# Antibody Fv design against a Nocardia antibiotic biosynthesis monooxygenase family protein

Target, an antibiotic biosynthesis monooxygenase family protein from Nocardia: MTASSADLPFVRGTVPPYYAAILTTVLSQDGADMIGYAEVAAHMAELAERVDGYLGMEFARDADCGITVSYWRDLDALQRWREDVDHLAAQRLGRERYYLGYRARICRVEHEYEWTRARG

Starting Fv, with heavy (HC) and light (LC) chains each numbered sequentially: VH: EVQLQESGPGLAKPSQTLSLTCSVTGSSITSDYWNWIRKFPGNKLEYMGYIYRGGSTYYNPSLKSQISITRDTSKNHYYLQLNSVTTEDTATYYCARIGKITEAFDVWGTGTTVTVSS VL: DIVLTQSPASLPVSLGQRATISCRASKSVSYFRISYLHWYQQKPGQPPKPLIYLASRLASGVPARFSGSGSGTDFTLNIHPVEEEDAATYYCQHSFSFPLTFGGGTKLEIK

Predicted complex (target, then binder):
């Protein structure tokens, strides 16, 4: 897929301060464990988008490692997402099947800037 | 190196329980997922279910009340049991393994054909 | 269940020509640049053999004349140039969610 100048994967329209929830995951190396992971992840992304205060999400996956960063206006919005019943169920499924381990960090974003190479 | 071979009765009568065996060599059935797939007359394929390394199972909901997948770790065999069969269960039955990198079925048995008729 | 619809059901092709087989999913089997769609070849009297995994990646030992492309709901298997040994039935299959499902098959015939 060829990206246009407007299609870069960055979350935009955010104004600091806001919050980032960083989830770094180690995924199962058994391909059958991972069947269904993308469907659950896509569904969770859809649910998160509906939470008042959701600002966006960025993610990358390389083989058995994934990093998902979700962005939130305030900690109350993030807490509502953390307490969402469907999200909690998906987290349990992740611990039982998809993940070998994970680490979550909650950060306050104080400053941001962006650079993009001009297309020639 | 990993090889799978199905065996079964070839012929079954309606309402009986169909029992099939998959013999596995080159890998322990206490690792990985071990699957059953069938191919109907007319060439349609249907995923049936698996048994996982800890012994837990998944069954296609279309078969949930009929199907059981079990194993014998000492023989390195796993089994398909299908209750109350009808002529619509006539098929070639395959055992198969999902590849760790590919998520595709990378090893298949040669298949065993079962005809259900009176 | 995600339904995979293959077309055509039967595909006569001359040696050396291009064969193009389509697979359409009833809902997307892709998420963030990964497509959970696989292709198999099955010859008479043999089990299916993987050809393409994750839409476009060639399985081990498969000749480069096989290629796969597509994303979302629309996927294509290409064979070029078609050779005598390619006469077989081809299936798509998704691993996006359980239950796993297969397409109805495309029978490639050499003419």
């Amino acid at each position: 897929m060829t990206a246009s100048s407007a299609d870069l994967p960055f979350v935009r329209g955010t104004v600091p301060p806001y919050y980032a929830a960083i989830l770094t995951t180690v995924l199962s190396q058994d391909g059958a464990d991972m069947i269904g992971y993308a469907e659950v992840a896509a569904h969770m992304a859809e649910l998160a988008e509906r939470v008042d205060g959701y600002l966006g999400m960025e993610f990358a996956r390389d083989a058995d490692c994934g990093i998902t960063v979700s962005y939130w206006r305030d900690l109350d919005a993030l807490q509502r997402w953390r307490e969402d019943v469907d999200h909690l169920a998906a987290q349990r499924l992740g611990r039982e099947r998809y993940y070998l381990g994970y680490r979550a960090r909650i950060c306050r974003v104080e400053h941001e800037y962006e650079w993009t190479r001009a297309r020639g | 190196e990993v090889q799978l071979q199905e065996s079964g009765p070839g012929l079954a009568k309606p309402s009986q329980t169909l029992s099939l065996t998959c013999s596995v060599t080159g890998s322990s059935i206490t690792s990985d997922y071990w699957n059953w797939i069938r191919k109907f007359p007319g060439n349609k394929l249907e995923y049936m279910g698996y048994i996982y390394r800890g012994g837990s199972t998944y069954y296609n909901p279309s078969l949930k009340s009929q199907i059981s997948i079990t194993r014998d770790t000492s023989k390195n065999h796993y089994y398909l049991q299908l209750n109350s069969v009808t002529t619509e269960d006539t098929a070639t039955y395959y055992c198969a393994r999902i590849g760790k990198i590919t998520e595709a079925f990378d090893v298949w048995g040669t298949g065993t054909t079962v005809t259900v008729s009176s | 269940d995600i339904v995979l619809t293959q077309s055509p059901a039967s595909l006569p092709v001359s040696l050396g020509q291009r064969a193009t087989i389509s697979c359409r999913a009833s809902k997307s089997v892709s998420y963030f640049r990964i497509s959970y769609l696989h292709w198999y070849q099955q010859k008479p009297g043999q089990p299916p053999k993987p050809l393409i995994y994750l839409a476009s990646r060639l399985a081990s030992g498969v000749p480069a004349r096989f290629s796969g492309s597509g994303s979302g709901t629309d996927f294509t298997l290409n064979i070029h140039p078609v050779e005598e040994e390619d006469a077989a039935t081809y299936y798509c299959q998704h691993s996006f969610s359980f239950p796993l499902t297969f397409g109805g098959g495309t029978k490639l015939e050499i003419k």

All structures and effects on binding were predicted by computation, not measured.

## Trial 1

With HC D32I/Y33V and LC F98Y/L100Y, the modelled interface deteriorated relative to the parent, here the starting Fv. In CDR-H1, Tyr33 had packed against target Ala32 and hydrogen-bonded to target Asp33, while Asp32 sat near the like-charged target Asp30. Both CDR-L3 residues had touched target Ile35. The variant could not be placed reliably, but valine's inability to make that hydrogen bond may have contributed.

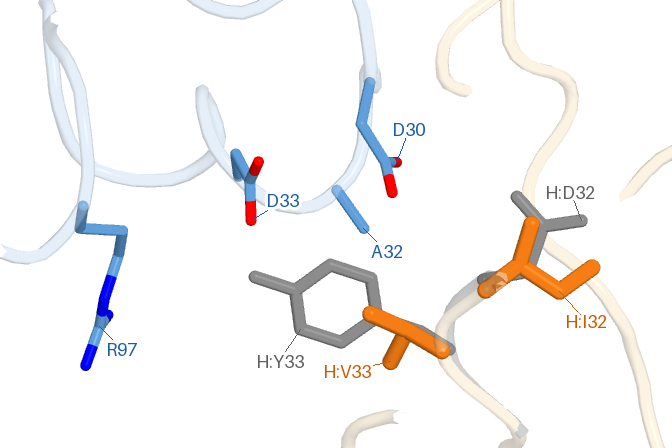
HC Y33V/D32I overlaid on the parent's pose, with old side chains in gray, new ones in orange and target Asp30, Ala32, Asp33 and Arg97 in blue. These views use one predicted model apiece and draw its polar contacts as dashes; only those that persist from model to model count as bonds in the text.

## Trial 2

HC Y50L and LC S95G made the modelled interface deteriorate. HC Tyr50 in CDR-H2 had only grazed target Arg97, as LC Ser95 in CDR-L3 had target Ile35 and Gly36. The variant's binding pose was uncertain, and these faint contacts did not explain the result.

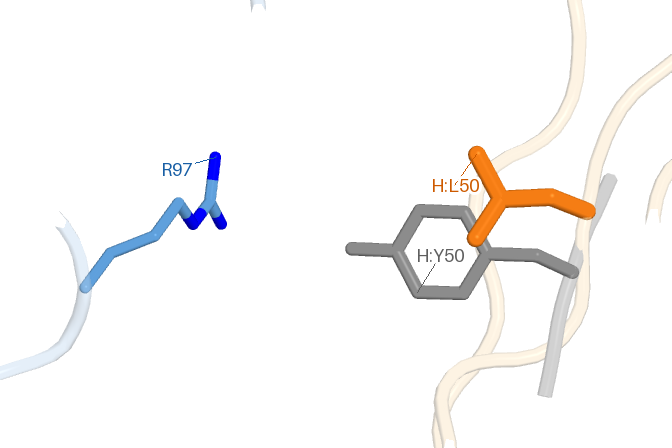
HC Y50L beside target Arg97.

## Trial 3

After HC I101Q and LC F32Q, the modelled interface improved, and the variant became the parent. In CDR-H3, Gln101 brushed target Gln29 and Gly31, where isoleucine had made no lasting contact. In CDR-L1, Gln32 lay against target Phe59 as phenylalanine had, so that contact apparently needed no aromatic ring. The pose also shifted, leaving the source of the gain unclear.

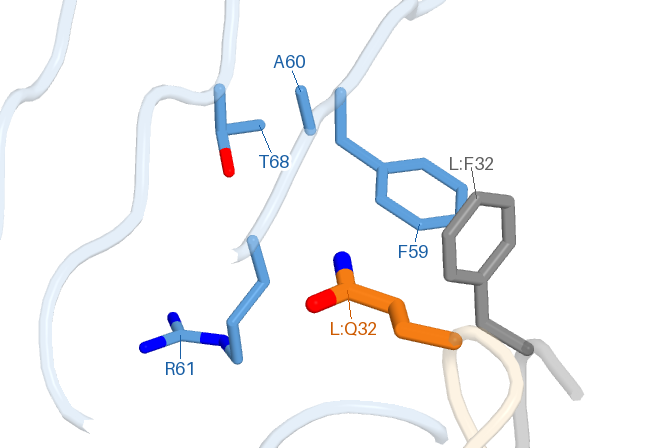
LC F32Q with target Phe59, Ala60, Arg61 and Thr68.

## Trial 4

HC Y50R/Y52E and LC S95T/F96N improved the modelled interface greatly and were carried forward. In CDR-H2, Glu52 formed a salt bridge with target Arg97, which Tyr52 had only skimmed. HC Tyr50 had hydrogen-bonded to that arginine in the parent; Arg50 bonded to the backbone of target Ala32 instead, its repulsion from target Arg97 perhaps offset by the new glutamate.

In CDR-L3, Thr95, a methyl group larger than serine, packed against target Ile35 and made a backbone-to-backbone hydrogen bond with target Gly36. LC Asn96 traded phenylalanine's packing on target Ala38 and Glu39 for a similar bond with Glu39. HC Ile98 also reached target Gly31. No single change could be credited.

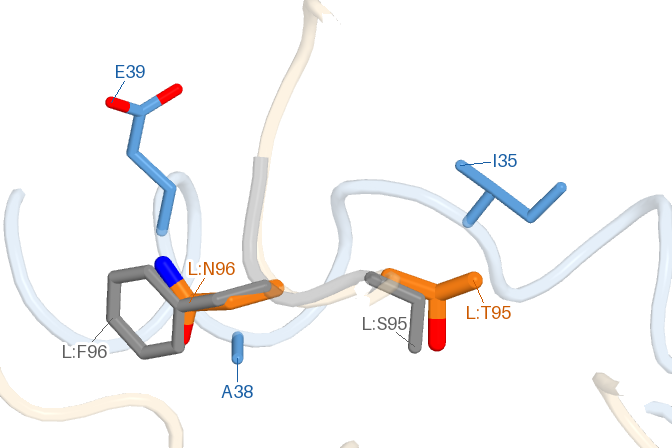
LC F96N/S95T with target Ile35, Ala38 and Glu39.

## Trial 5

Combining HC E52N/K100R/E103L with LC T95S caused a large deterioration of the modelled interface. Neutral HC Asn52 lost the salt bridge to target Arg97, and LC Ser95 scarcely reached target Ile35. The pose moved, and HC Arg53 lost its bridge to target Asp33. In CDR-H3, Arg100 kept lysine's bridge to target Asp30 and added backbone bonds, while Leu103 packed against target Gly31, Ala32 and Ile35, but these contacts evidently did not compensate.

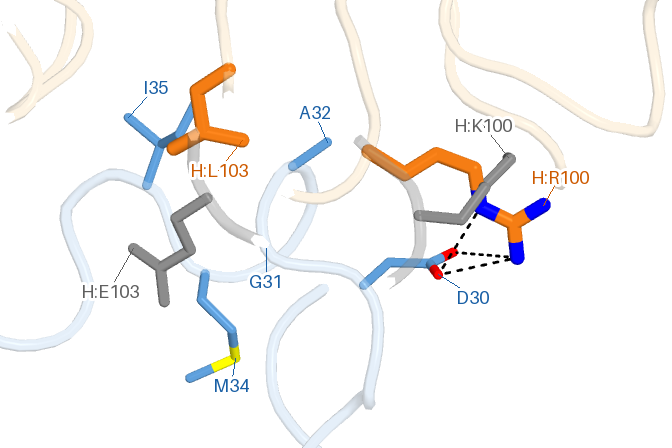
HC K100R/E103L with target Asp30, Gly31, Ala32, Met34 and Ile35.

## Trial 6

With HC Y33L/G99W, the modelled interface deteriorated sharply, and no dependable pose emerged. Leucine lacked the hydroxyl that suited HC Tyr33 to bonding with target Asp33. HC Gly99 in CDR-H3 had sat at the edge of the target's Asp30–Ala32 stretch, where tryptophan may have been too bulky.

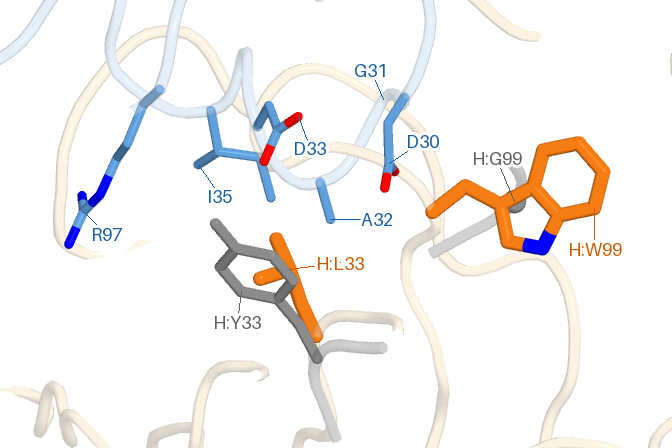
HC Y33L/G99W overlaid on the parent's pose, with target Asp30, Gly31, Ala32, Asp33, Ile35 and Arg97.

## Trial 7

HC I98L and LC Q32H/Y36R/N96D brought a steep deterioration in the modelled interface. In the parent, HC Ile98 had covered target Gly31 and Ala32, and LC Gln32 had touched target Phe59 and hydrogen-bonded to target Arg61. LC Tyr36 had rested on target Ala38, and LC Asn96 had bonded to the target Glu39 backbone. Arginine may have suited the nonpolar alanine poorly, but without a trustworthy pose the cause remained open.

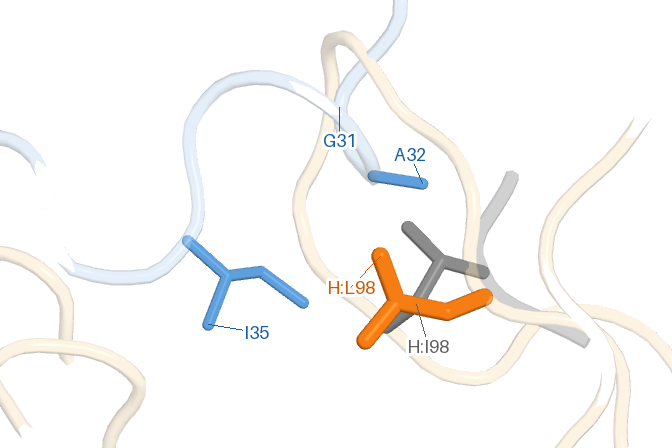
HC I98L overlaid on the parent's pose, with target Gly31, Ala32 and Ile35.

## Trial 8

Following LC Y36G/S97G, the modelled interface deteriorated. Removing the CDR-L1 ring ended its packing against target Ala38, and glycine in CDR-L3 only grazed target Glu39, where serine had packed. HC Arg50 also lost its hydrogen bond to target Ala32. The glycines probably left too little surface against the target helix.

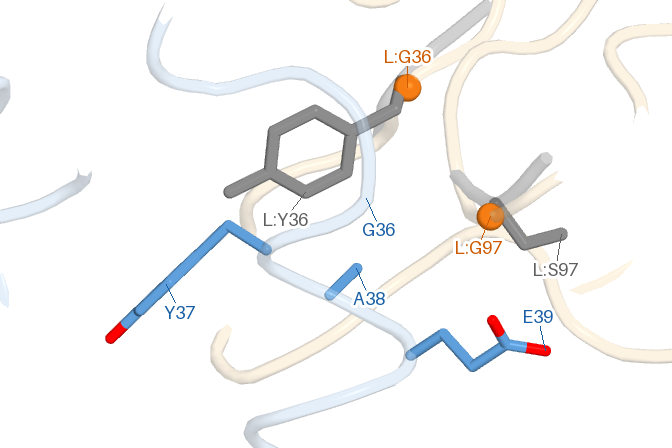
LC S97G/Y36G with target Gly36, Tyr37, Ala38 and Glu39.

## Trial 9

When HC E52Y/K100R and LC R33S/F98V were introduced, the modelled interface deteriorated greatly. HC Tyr52 could not replace the salt bridge to target Arg97, the smaller LC Val98 hardly reached target Ile35, and HC Arg50 lost its bond to target Ala32. These losses seemed to outweigh a new backbone bond from HC Arg100 to target Gly31 and a faint contact between LC Ser33 and target Phe59.

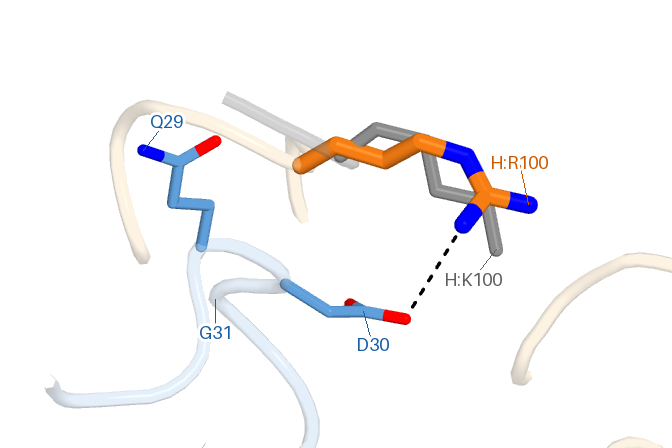
HC K100R with target Gln29, Asp30 and Gly31.

## Trial 10

HC Y33L/R50S and LC T95N/N96E made the modelled interface deteriorate severely. HC Leu33 still touched target Ala32 but could not hydrogen-bond to target Asp33, and HC Ser50 made no stable contact. The unchanged HC Glu52 and Ile98 lost target Arg97 and Ala32, respectively. LC Asn95 kept threonine's contacts and LC Glu96 added some at target Ala38 and Glu39, so the HC changes were the likelier cause.

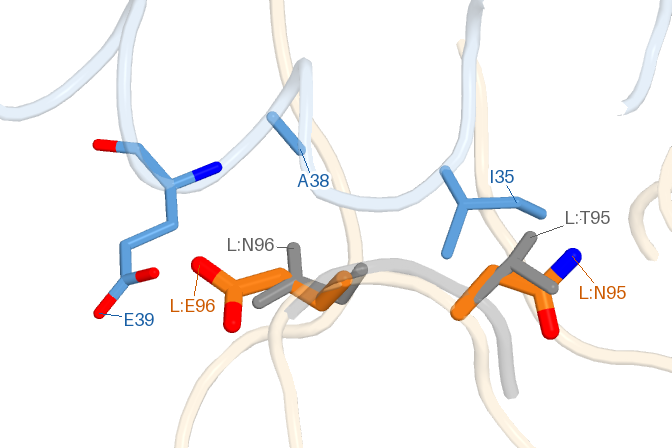
LC N96E/T95N with target Ile35, Ala38 and Glu39.

## Trial 11

With HC R50Y and LC I34V/Y36H/T95E, the modelled interface deteriorated. HC Tyr50 lacked arginine's bond to target Ala32, and target Arg97 exchanged its salt bridge with HC Glu52 for a hydrogen bond with HC Tyr33. In CDR-L1, the shorter Val34 lost contact with target Arg61. LC His36 and Glu95 preserved the parent's contacts, which pointed tentatively to the other changes.

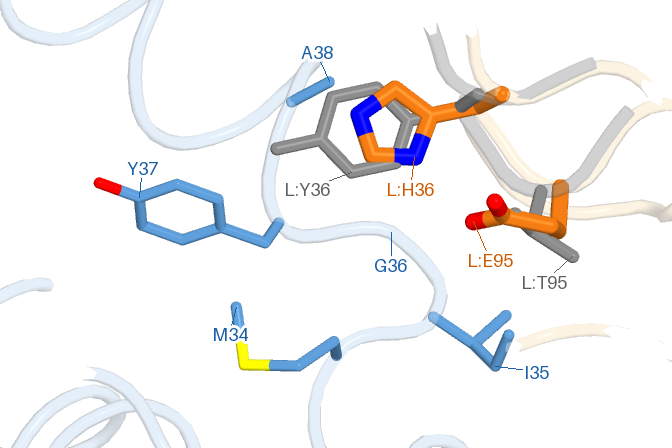
LC T95E/Y36H with target Met34, Ile35, Gly36, Tyr37 and Ala38.

## Trial 12

HC R50Y/E103K and LC N96F/S97A left the modelled interface about level, and the parent was retained. HC Tyr50 again lacked the bond to target Ala32, and target Arg97 again switched from HC Glu52 to HC Tyr33. HC Lys103 gave up glutamate's packing on target Gly31 and Met34. Added LC packing may have compensated: Phe96 against target Ala38 and Glu39, and Phe98 against target Gly36. LC Ala97 still met target Glu39.

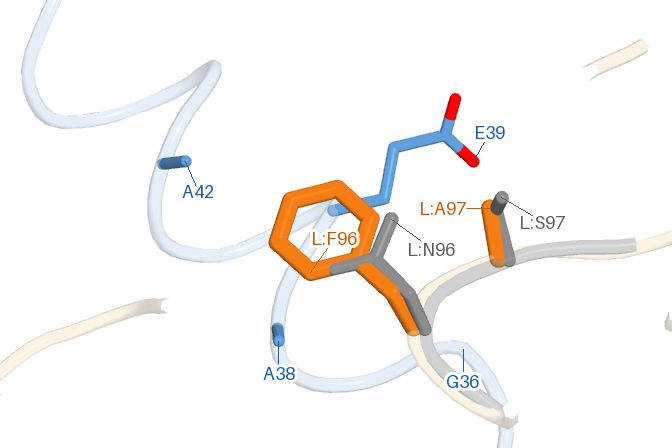
LC N96F/S97A with target Gly36, Ala38, Glu39 and Ala42.

## Trial 13

HC E52F and LC Q32G produced a large deterioration of the modelled interface, and the pose became uncertain. Phenylalanine removed the charge that had paired with target Arg97, and glycine removed the side chain that had met target Phe59 and Arg61. Either loss, or both, could have been responsible.

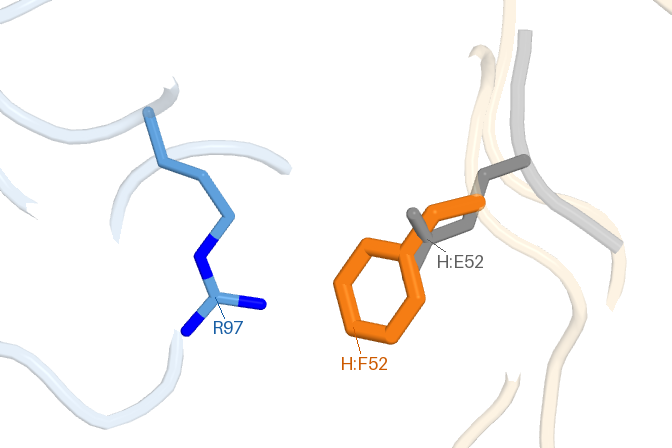
HC E52F beside target Arg97.

## Trial 14

After HC I98V and LC Y36D/T95D/S97A, the modelled interface deteriorated. HC Val98 kept its contacts with target Gly31 and Ala32 and added target Ile35, while LC Asp95 and Ala97 maintained the parent's contacts. The visible loss was at LC Asp36, which barely reached target Ala38. Extra negative charge near an acidic target surface may also have hurt.

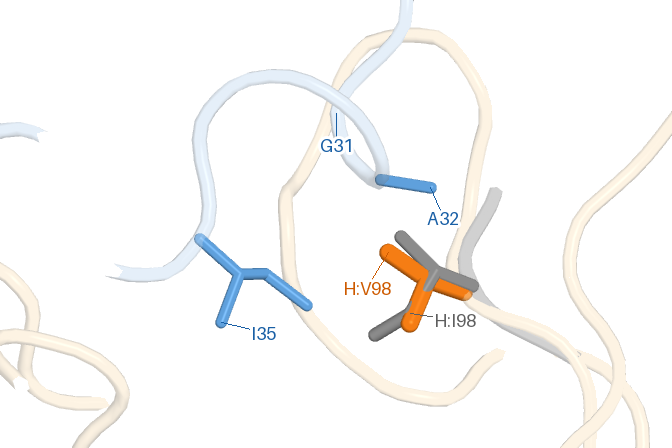
HC I98V with target Gly31, Ala32 and Ile35.

## Trial 15

With HC E103W and LC R33D/I34V/L100V, the modelled interface improved, and the changes were kept. HC Trp103 retained glutamate's packing on target Gly31 and Met34, and its larger side chain also reached target Ala63. LC Asp33 lay against target Phe59, where arginine had made no stable contact, and LC Val100 still touched target Ile35. LC Tyr31 and Gln32 gained packing on target Arg61, as did HC Lys100 on target Asp30.

LC Val34 met target Arg61 and Asp62, unlike in trial 11, so its contacts appeared to depend on context. Broader coverage of the target's strand plausibly explained the gain, though no change was tested alone.

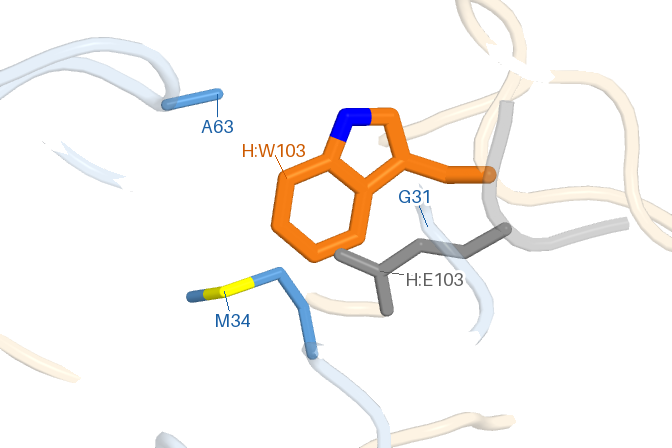
HC E103W with target Gly31, Met34 and Ala63.

## Final design

The best design combined the changes from trials 3, 4 and 15. Its modelled interface was confidently placed and greatly improved over the start.

Final Fv: VH: EVQLQESGPGLAKPSQTLSLTCSVTGSSITSDYWNWIRKFPGNKLEYMGRIERGGSTYYNPSLKSQISITRDTSKNHYYLQLNSVTTEDTATYYCARIGKQTWAFDVWGTGTTVTVSS VL: DIVLTQSPASLPVSLGQRATISCRASKSVSYQDVSYLHWYQQKPGQPPKPLIYLASRLASGVPARFSGSGSGTDFTLNIHPVEEEDAATYYCQHTNSFPVTFGGGTKLEIK

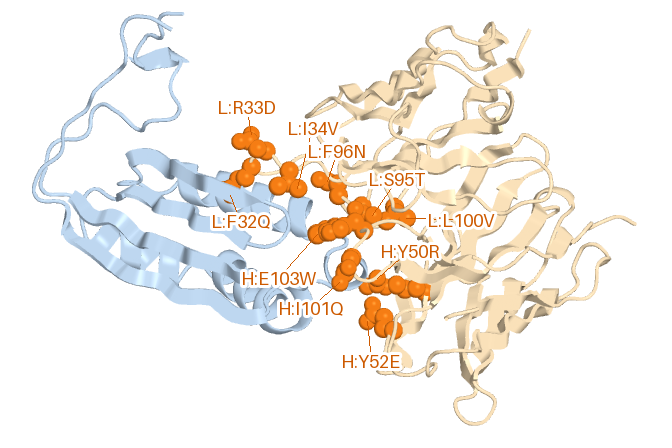
The final complex, with the target in pale blue, the binder in pale orange and side chains that differ from the start as orange spheres.

## What the predictions favored

Because changes always came in groups, these preferences are inferences. Around target Asp30 and Asp33, the predictions favored positive charges and hydrogen-bond donors: HC Arg53, Lys100 and Tyr33. Nonpolar HC Ile98 and Trp103 covered the neighboring target Gly31, Ala32 and Met34. HC Arg50 and Glu52 suited the target Ala32 backbone and Arg97, although trial 12 suggested that their bonds could be traded for packing elsewhere.

Around target Ile35, the predictions favored nonpolar contact from LC Thr95, Phe98 and Val100, with CDR-L3 backbone bonds to target Gly36 and Glu39. Aromatic LC Tyr31 and Tyr36 lay on the target's alanine-rich helix, and LC Lys27 paired with target Glu39. Polar LC Gln32 and Asp33, with the small nonpolar Val34, covered the target strand from Phe59 to Asp62.

The predictions argued against replacing HC Tyr33, HC Glu52, LC Gln32 or LC Tyr36, since the modelled interface deteriorated in every variant that did so. They also disfavored variants that put glycine at LC contact positions or tryptophan in place of HC Gly99.